# Editing a minibinder against a DUF2147 protein

The target is a DUF2147 domain-containing protein from Betaproteobacteria, possibly a single domain of it: MNNAFRLNLLQVIAISAKASIYIGSAAIMLFINIADSKPSLPEGMYRVDWNRHVSELCVDHYTNDDWSAKDWQGVLAAQGPICSLHDVRETKTELSWVGKCNQPWVGRVIDVEHRVQARMNRDGSFEISTELSGGLKASIPIRGTPIKGANGKPKPCEPGAKLFRPWN

The starting design is an 81-residue minibinder: NYDNWSDEEKERDRRDKKKLQKLEKTYGKIVEIKKKEGSDLAKKLARELKKEAEELRDSVENLFLGLLVEALLENIDEIIN

In silico complex, binder last:
């Protein structure tokens, strides 16, 4: 159980003494954020445009397990840099953050900034942009659209389909 | 997190990291050649390295590793241009 959920119903209840309008409003917003505060892609097949290469990829439940800034920071750290996390925004449809990182590069350690923005659109499509700046410069755009089945949701993944897990 | 990856996905990531490390090392050697021997030889070697880096860019499936390959290509282009 994550710490955001423990921030949680007890605190909302304690604040909701209804002593003032703005305190009550803050408690309601806190409760809403705790209940469902990270993006989730419907499971199924997607047409994914990754850096001008288009392929059909499967989104399964493991794809969605790691949709948080801390999880992406952890995956990034496995690639080498140690990052401090800034400007985090996590909602039902958006994830963004800035990482200020010490990146090992060509026998040295350099300062870089990772900017990550992911957005899930109402039509079921998604966009992920990542950008590296400072001592290095790079960007990768990713865009996915669901391959829709009869109910308007993504078709079930085919057996053996290649998985979409770019940040795991 | 990395624990959710299949054995095949982990092996591919390990292979691609090794390729990038090799290309980074070669880039570092080219930078030293530029300092010691001048830009003409460094540019020739950088153009060859660029081809290998572009192949890796087109095959990598890890987003963060892909960013490092893109950054390497930018570094290589600074030598060529």
């Amino acid at each position: 159980m994550n710490n955001a959920f423990r921030l949680n119903l007890l605190q909302v209840i304690a604040i909701s003494a209804k002593a003032s309008i703005y305190i009550g409003s803050a408690a309601i917003m806190l409760f809403i954020n705790i209940a469902d505060s990270k993006p989730s892609l419907p499971e199924g097949m997607y047409r994914v445009d990754w850096n001008r290469h288009v392929s059909e990829l499967c989104v399964d439940h493991y794809t969605n397990d790691d949709w948080s800034a801390k999880d992406w920071q952890g995956v990034l750290a496995a690639q080498g840099p140690i990052c401090s996390l800034h400007d985090v925004r996590e909602t039902k449809t958006e994830l963004s953050w800035v990482g200020k990182c010490n990146q090992p590069w060509v026998g040295r350690v350099i300062d870089v900034e990772h900017r990550v923005q992911a957005r899930m659109n109402r039509d079921g499509s998604f966009e992920i942009s990542t950008e590296l700046s400072g001592g290095l410069k790079a960007s990768i755009p990713i865009r996915g659209t669901p391959i829709k089945g009869a109910n308007g949701k993504p078709k079930p993944c085919e057996p053996g389909a290649k998985l979409f897990r770019p940040w795991n | 997190n990395y624990d959710n990856w299949s054995d095949e996905e982990k092996e591919r990531d390990r292979r691609d990291k090794k390729k990038l490390q090799k290309l980074e090392k070669t880039y570092g050697k080219i930078v030293e050649i530029k300092k010691k021997e001048g830009s003409d030889l460094a540019k020739k070697l950088a153009r060859e390295l660029k081809k290998e880096a572009e192949e890796l860019r087109d095959s990598v499936e890890n987003l963060f590793l892909g960013l490092l390959v893109e950054a390497l290509l930018e570094n290589i282009d600074e030598i060529i241009n």

The target site combines hydrophobic strand residues, including W50, W105 and I140, with a helix around Q79 and a C-terminal loop spanning K162 to N168. The binder meets it mainly through helix 3. Structures and outcomes alike are computed, not measured, with each verdict reflecting how a predicted interface is rated.

## 1. W5->Y and N75->Q

Is binding preserved in the variant with binder edits W5->Y and N75->Q? It is predicted to be preserved and improved. On helix 3, N75 only grazes target W105, whereas the longer glutamine lies against it and forms a hydrogen bond. In the N-terminal loop, Y5 meets target N168 more loosely than W5 does. The glutamine's reach is a plausible cause, though neither edit is tested alone. Both enter the running best.

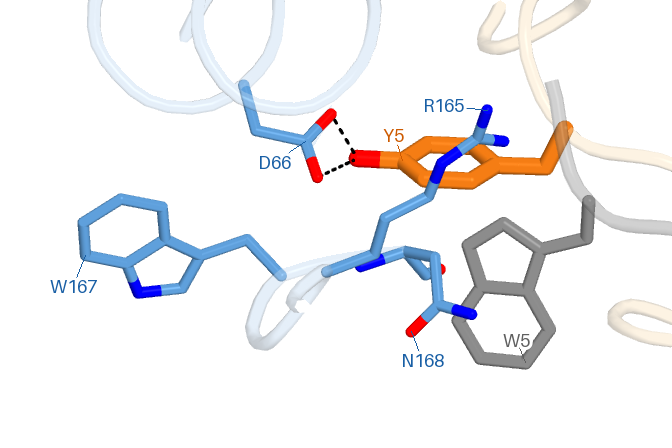
W5->Y, with the old side chain gray, the new one orange, and target D66, R165, W167 and N168 blue. Here and below, any dashes link polar atoms that lie close in one sampled model; the text goes by what most predictions agree on, which may be fewer bonds.

## 2. E61->Q

Assume E61->Q is introduced. Is binding predicted to drop? No, it is predicted to stay level. The binder's loop glutamate forms a salt bridge with target K162, which neutral glutamine merely brushes. That charge pair appears dispensable, and the running best is unchanged.

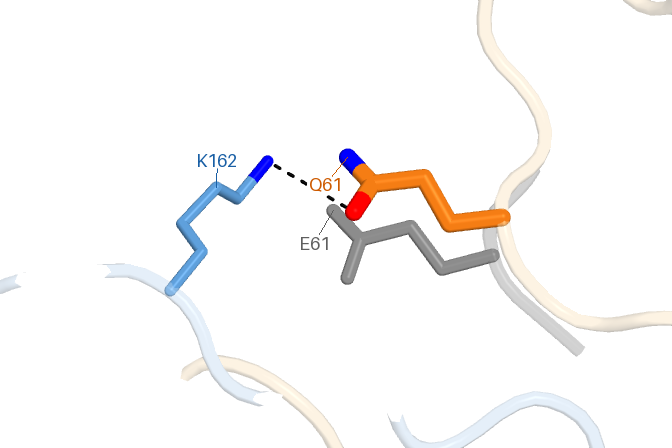
E61->Q beside target K162.

## 3. G28->L and L67->I

Briefly, what do G28->L and L67->I do to binding? They impair it in the prediction. On helix 1, L28 adds contact with target V106. On helix 3, I67 keeps most of leucine's neighbors, including target T130, L132 and I140, but loses E131. A beta-branched side chain may suit this helix or surface less well, although either edit could be responsible. Neither is kept.

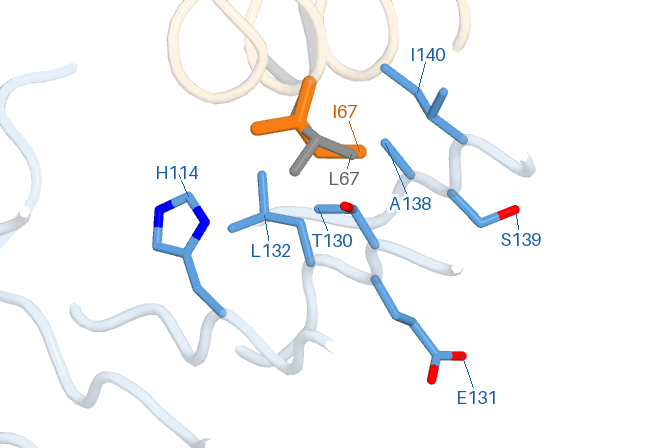
L67->I among target T130, E131, L132 and I140.

## 4. R12->E and E70->D

Does binding survive R12->E and E70->D? Yes, predicted binding is essentially preserved. Position 12, on helix 1, exchanges a hydrogen bond to target N168 for a salt bridge with target K162. On helix 3, the shorter D70 leaves target N51 and I140 and pairs with target R52. The exchanges may offset each other, and the running best stands.

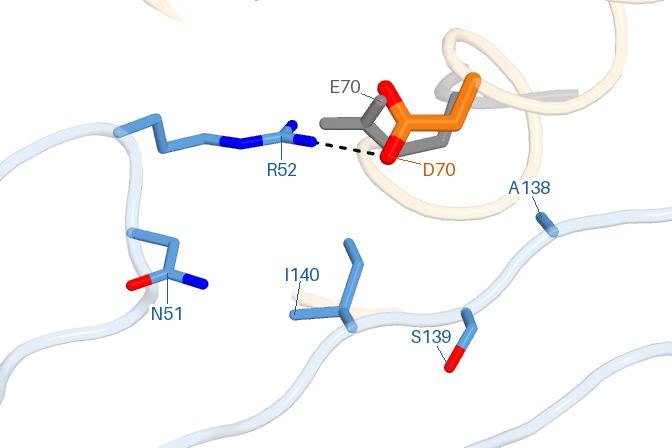
E70->D near target N51, R52 and I140.

## 5. Y2->E and A71->P

Suppose Y2->E and A71->P are made. Is binding expected to fall? Yes, it is expected to fall sharply. In the binder's N-terminal loop, Y2 hydrogen-bonds to target D66 and rests on target V75, while E2 finds no lasting partner. P71 retains alanine's contact with target L136 and adds A138, but proline lacks a backbone NH and probably strains helix 3. Either edit may contribute, and both are discarded.

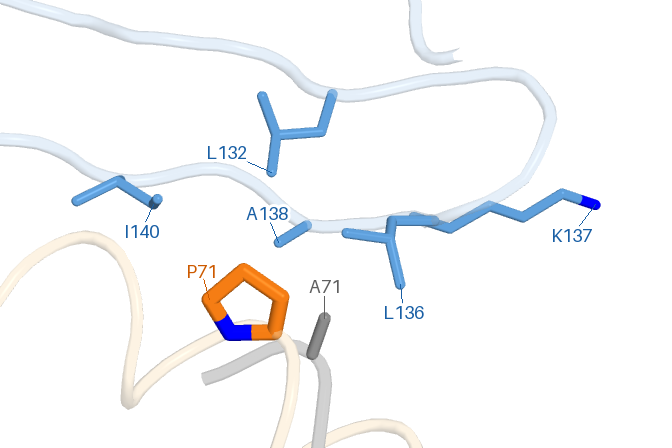
A71->P beside target L136 and A138.

## 6. E61->W and G66->Y

In short, how do E61->W and G66->Y affect binding? They weaken it, as modelled. In the loop, W61 replaces the salt bridge to target K162 with packing against target S55, L57 and K162. On helix 3, Y66 reaches target W50, H53 and I140, where glycine hardly makes contact. Meanwhile binder L63 loses target I140, and binder F64 loses target V75 and W167, suggesting that the added bulk displaces existing packing. The pair is dropped.

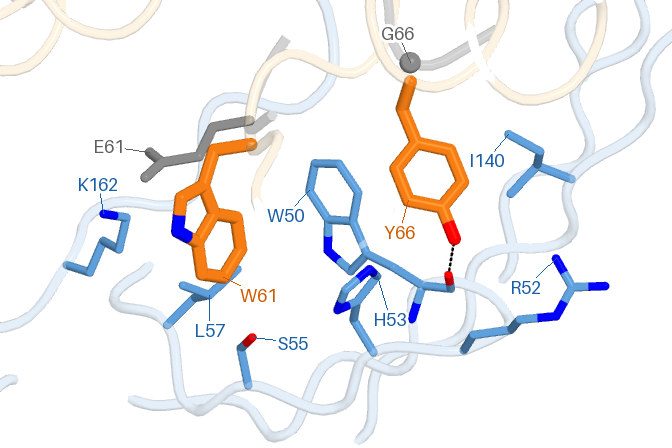
E61->W and G66->Y with target W50, H53, L57, I140 and K162.

## 7. Y5->S and E24->D

Is binding maintained with Y5->S and E24->D? No, predicted binding is reduced. Serine gives up the loop tyrosine's light contact with the target's C-terminus. On helix 1, D24 lies against target W105 and V106 but lacks glutamate's hydrogen bond to the V106 backbone. Binder Y27 and L63 also lose contacts. Shorter reach at either edited position may be the cause, and the running best stays.

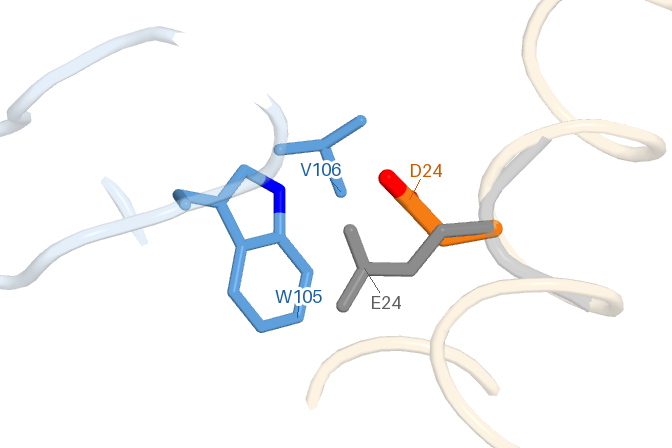
E24->D near target W105 and V106, with the old binder laid onto the new pose.

## 8. E61->D and L67->Q

Assume E61->D and L67->Q are introduced. Is binding predicted to drop? Yes, the predicted drop is large. D61 preserves the loop's salt bridge with target K162. Q67 hydrogen-bonds to target T130 but loses leucine's contacts with target E131, A138 and S139. A polar amide in this largely hydrophobic patch is the likelier problem, though it is not tested alone. Neither edit goes forward.

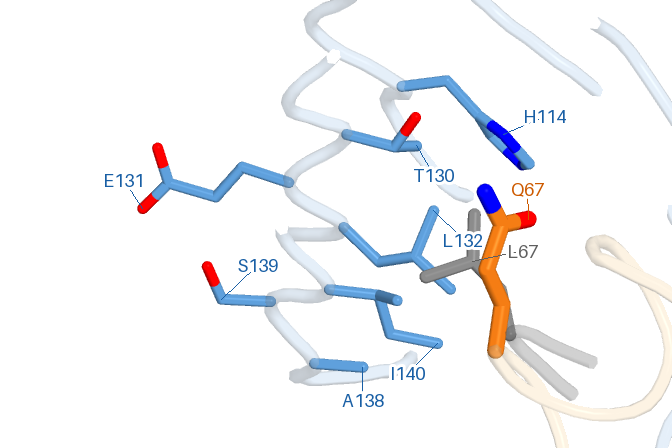
L67->Q among target T130, L132, A138, S139 and I140.

## 9. E24->K and F64->Y

Briefly, what do E24->K and F64->Y mean for binding? They have little predicted effect. K24 stays against target W105 but loses the hydrogen bond to the target V106 backbone. On helix 3, F64 contacts target V75, Q79, W97, H114 and W167. Tyrosine keeps Q79, shifts toward target L76 and P81, and hydrogen-bonds to target Q103, perhaps compensating for lost packing. The running best is unchanged.

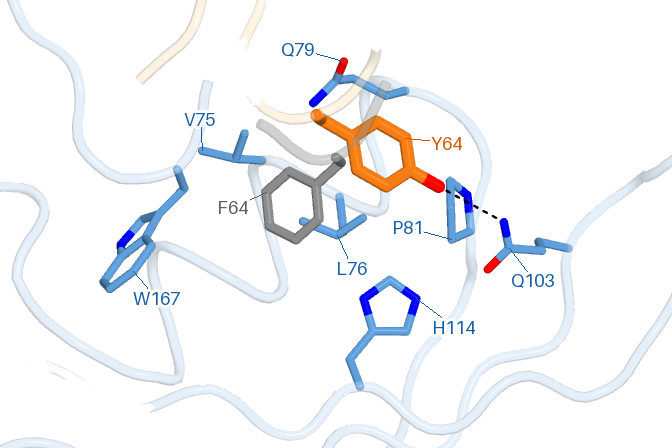
F64->Y with target L76, Q79, P81 and Q103.

## 10. F64->Y and A71->L

Is binding preserved when F64->Y comes with A71->L? No, it is predicted to weaken. Y64 again hydrogen-bonds to target Q103. L71 extends beyond alanine's contact with target L136 to W105 and A138, while binder L63 loses target T130, I140 and W167. Since tyrosine is tolerated in variant 9, the larger residue at 71 is the suspect, possibly shifting helix 3. Both edits are set aside.

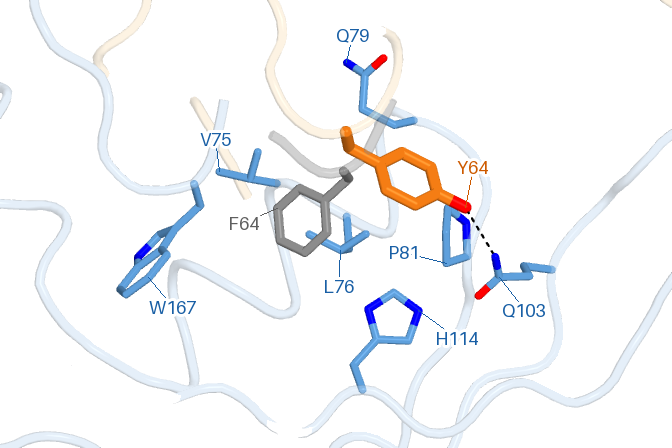
F64->Y among target L76, Q79, P81, Q103 and H114.

## 11. R57->K

Suppose R57->K is made. Is binding expected to fall? No, it is expected to hold steady. Both side chains are positively charged, and both only skim target N51 from helix 2. Little changes at the interface, and the running best keeps arginine.

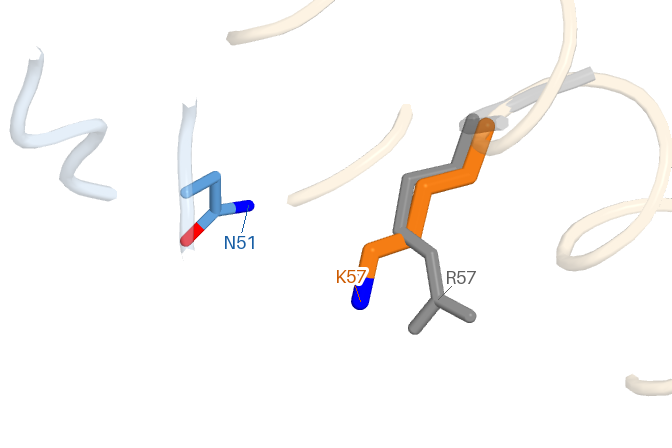
R57->K beside target N51.

## 12. R12->K and D58->Q

In short, how do R12->K and D58->Q affect binding? Computed binding stays about the same. K12 loses arginine's hydrogen bond to target N168, and Q58, on helix 2, loses aspartate's faint contact with target H53. These polar contacts seem to contribute little. Neither edit is adopted.

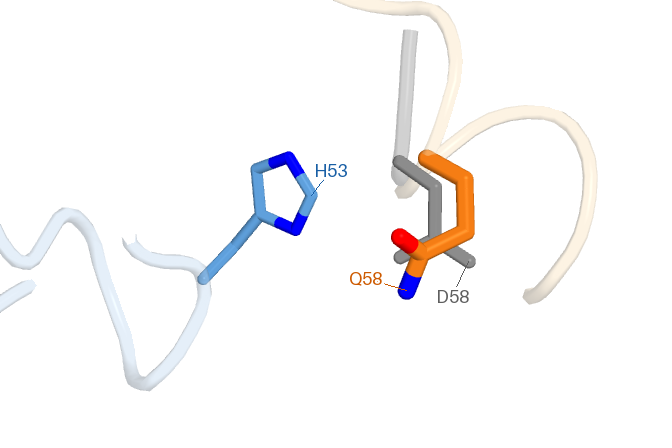
D58->Q near target H53.

## 13. L63->M

Does the L63->M variant retain binding? Yes, and predicted binding improves. At the start of helix 3, leucine contacts target W50, T130, I140, I142 and W167. Methionine keeps W50 and I142 and trades the rest for target F164 and N168, with a backbone-to-backbone hydrogen bond to N168. Binder N4 and D13 also gain hydrogen bonds to the target's C-terminal loop, although binder F64 loses some packing. The flexible side chain may accommodate that loop better. M63 joins the running best.

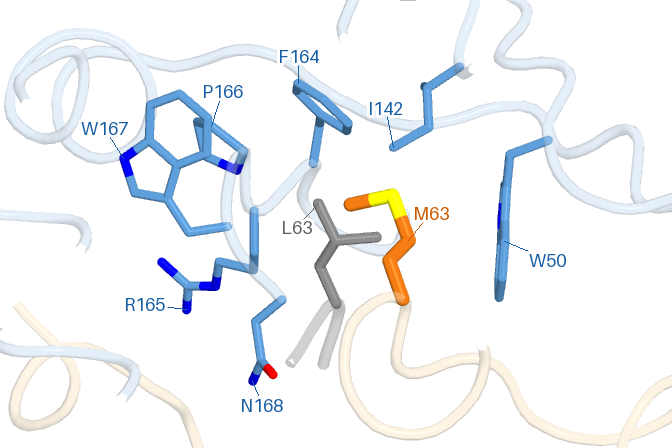
L63->M among target W50, I142, F164 and N168.

## 14. N4->R and M63->H

Assume N4->R and M63->H are introduced. Is binding predicted to drop? No, it is predicted to stay level. In the N-terminal loop, R4 keeps asparagine's contacts and adds a salt bridge with target D66. H63 holds target W50, I142 and N168, loses F164, and hydrogen-bonds to the backbone of target R165 instead of N168. Histidine appears tolerated, but the running best stays as it is.

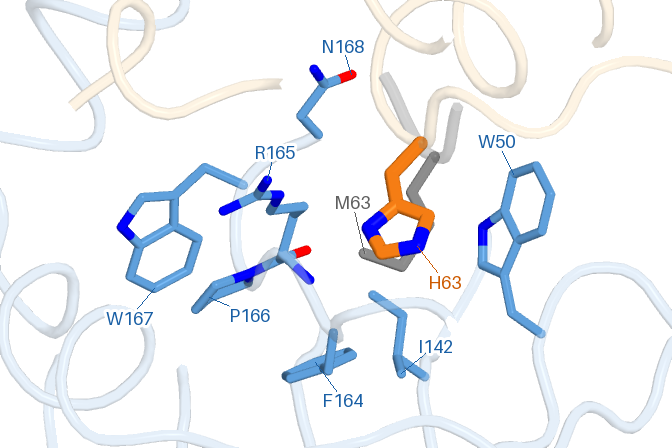
M63->H with target W50, I142, R165 and N168.

## 15. M63->H and E74->R

Briefly, what do M63->H and E74->R do to binding? They improve it in the prediction. H63 retains methionine's packing partners, this time including target F164, and again hydrogen-bonds to the target R165 backbone. Farther along helix 3, E74 scarcely reaches target K137, whereas R74 lies along it and hydrogen-bonds to its backbone. Both backbone interactions may help, but neither edit can take sole credit. The pair enters the running best.

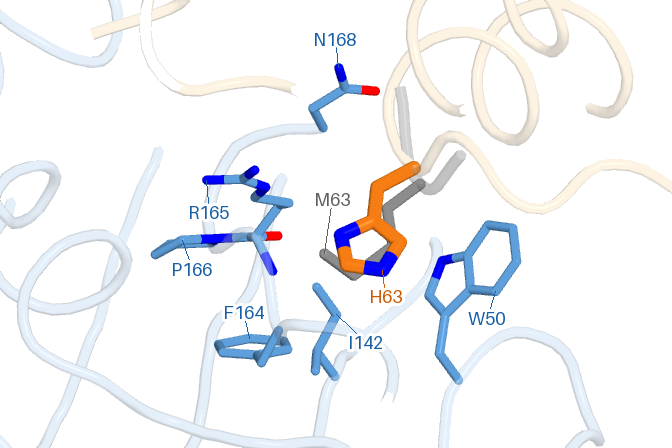
M63->H among target W50, I142, F164, R165 and N168.

## 16. R74->A

Is binding preserved with R74->A? Yes, predicted binding is essentially intact. Alanine loses the hydrogen bond and most of the contact with target K137, while binder E70 moves from target A138 to I140. Arginine's contacts therefore seem unnecessary. The gain in variant 15 may instead involve histidine, removal of glutamate, or both. The running best retains R74.

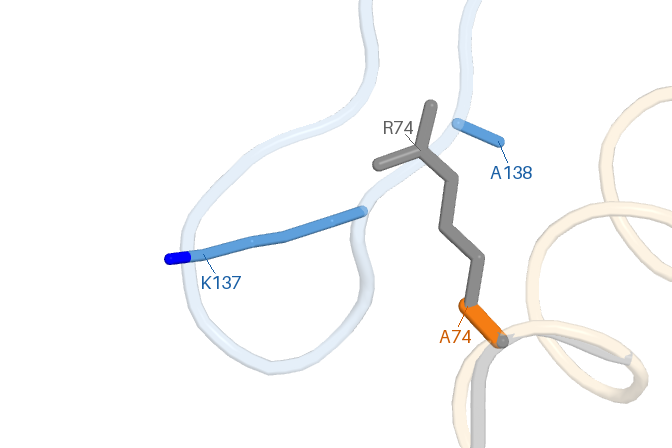
R74->A beside target K137 and A138.

## 17. Y27->W

Suppose Y27->W is made. Is binding expected to fall? No, it is expected to remain similar. Tyrosine on helix 1 rests against target V106, which the larger tryptophan only grazes. Close packing here seems to matter little, and the running best keeps Y27.

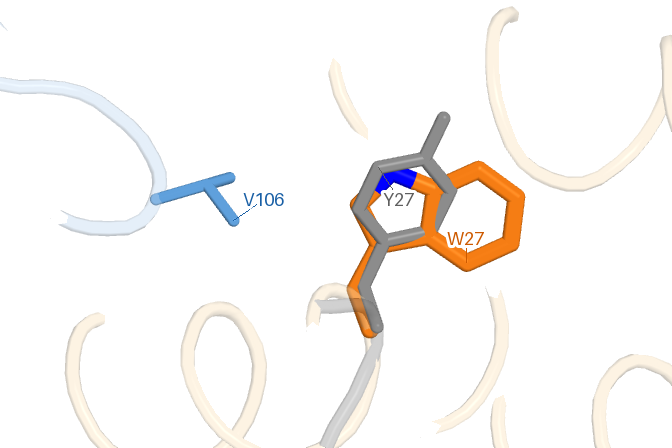
Y27->W beside target V106.

## 18. E9->W and L68->K

In short, how do E9->W and L68->K affect binding? They are predicted to impair it severely. On helix 1, W9 exchanges a salt bridge with target R165 for contact with target N168. On helix 3, K68 keeps leucine's contact with target W105 but loses Q103. Placing a charge where leucine packs is probably costly, though the lost salt bridge may also count. Neither edit is kept.

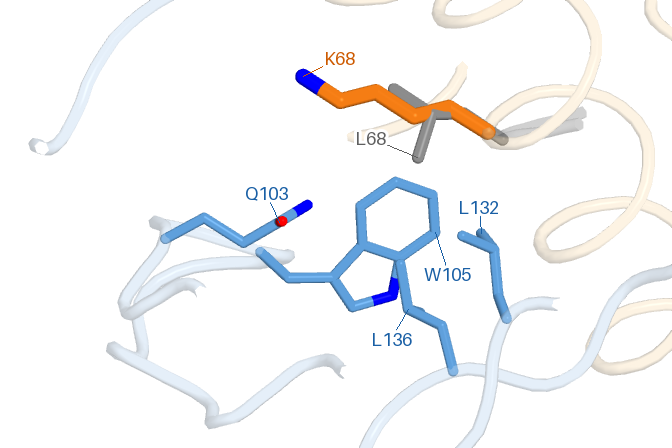
L68->K among target Q103, W105, L132 and L136.

## The final design and what the target wants

The overall best is variant 15, whose modelled interface is confident and rates far above the starting one. Its net edits are W5->Y, L63->H, E74->R and N75->Q: NYDNYSDEEKERDRRDKKKLQKLEKTYGKIVEIKKKEGSDLAKKLARELKKEAEELRDSVENHFLGLLVEALLRQIDEIIN

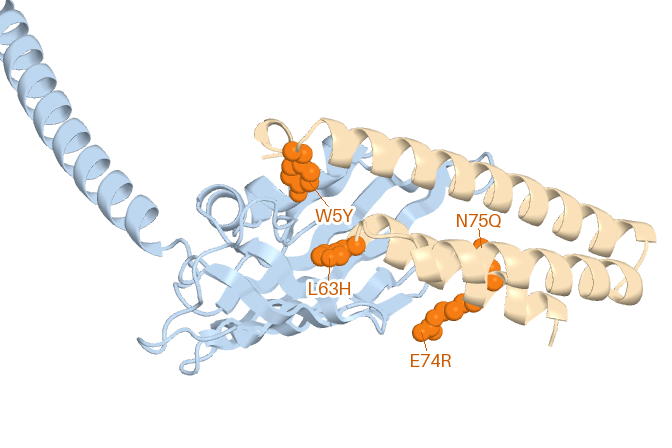
The final complex, with the target pale blue, the binder pale orange, and side chains that differ from the start as orange spheres.

The predictions favor an interface carried by a largely hydrophobic face of binder helix 3. That means an aromatic ring at 64, leucine at 67 against target L132 and I140, leucines at 68 and 72 against target W105, and a small alanine at 71. At binder 63, they favor methionine or histidine bridging target W50, I142 and the C-terminal loop. Glutamine at binder 75, reaching target W105, is favored together with tyrosine at 5. Binder positions 12, 27, 57, 58, 70 and 74 tolerate the replacements tried, and 61 does not need its charge.

The predictions disfavor variants with a polar or beta-branched residue at 67, a charge at 68, proline or leucine at 71, added bulk at 61 and 66, or shortened side chains at 5 and 24. Each warning comes from paired edits, so individual blame remains an inference. Across these variants, extra contacts offer little predicted benefit when helix 3 loses its fit.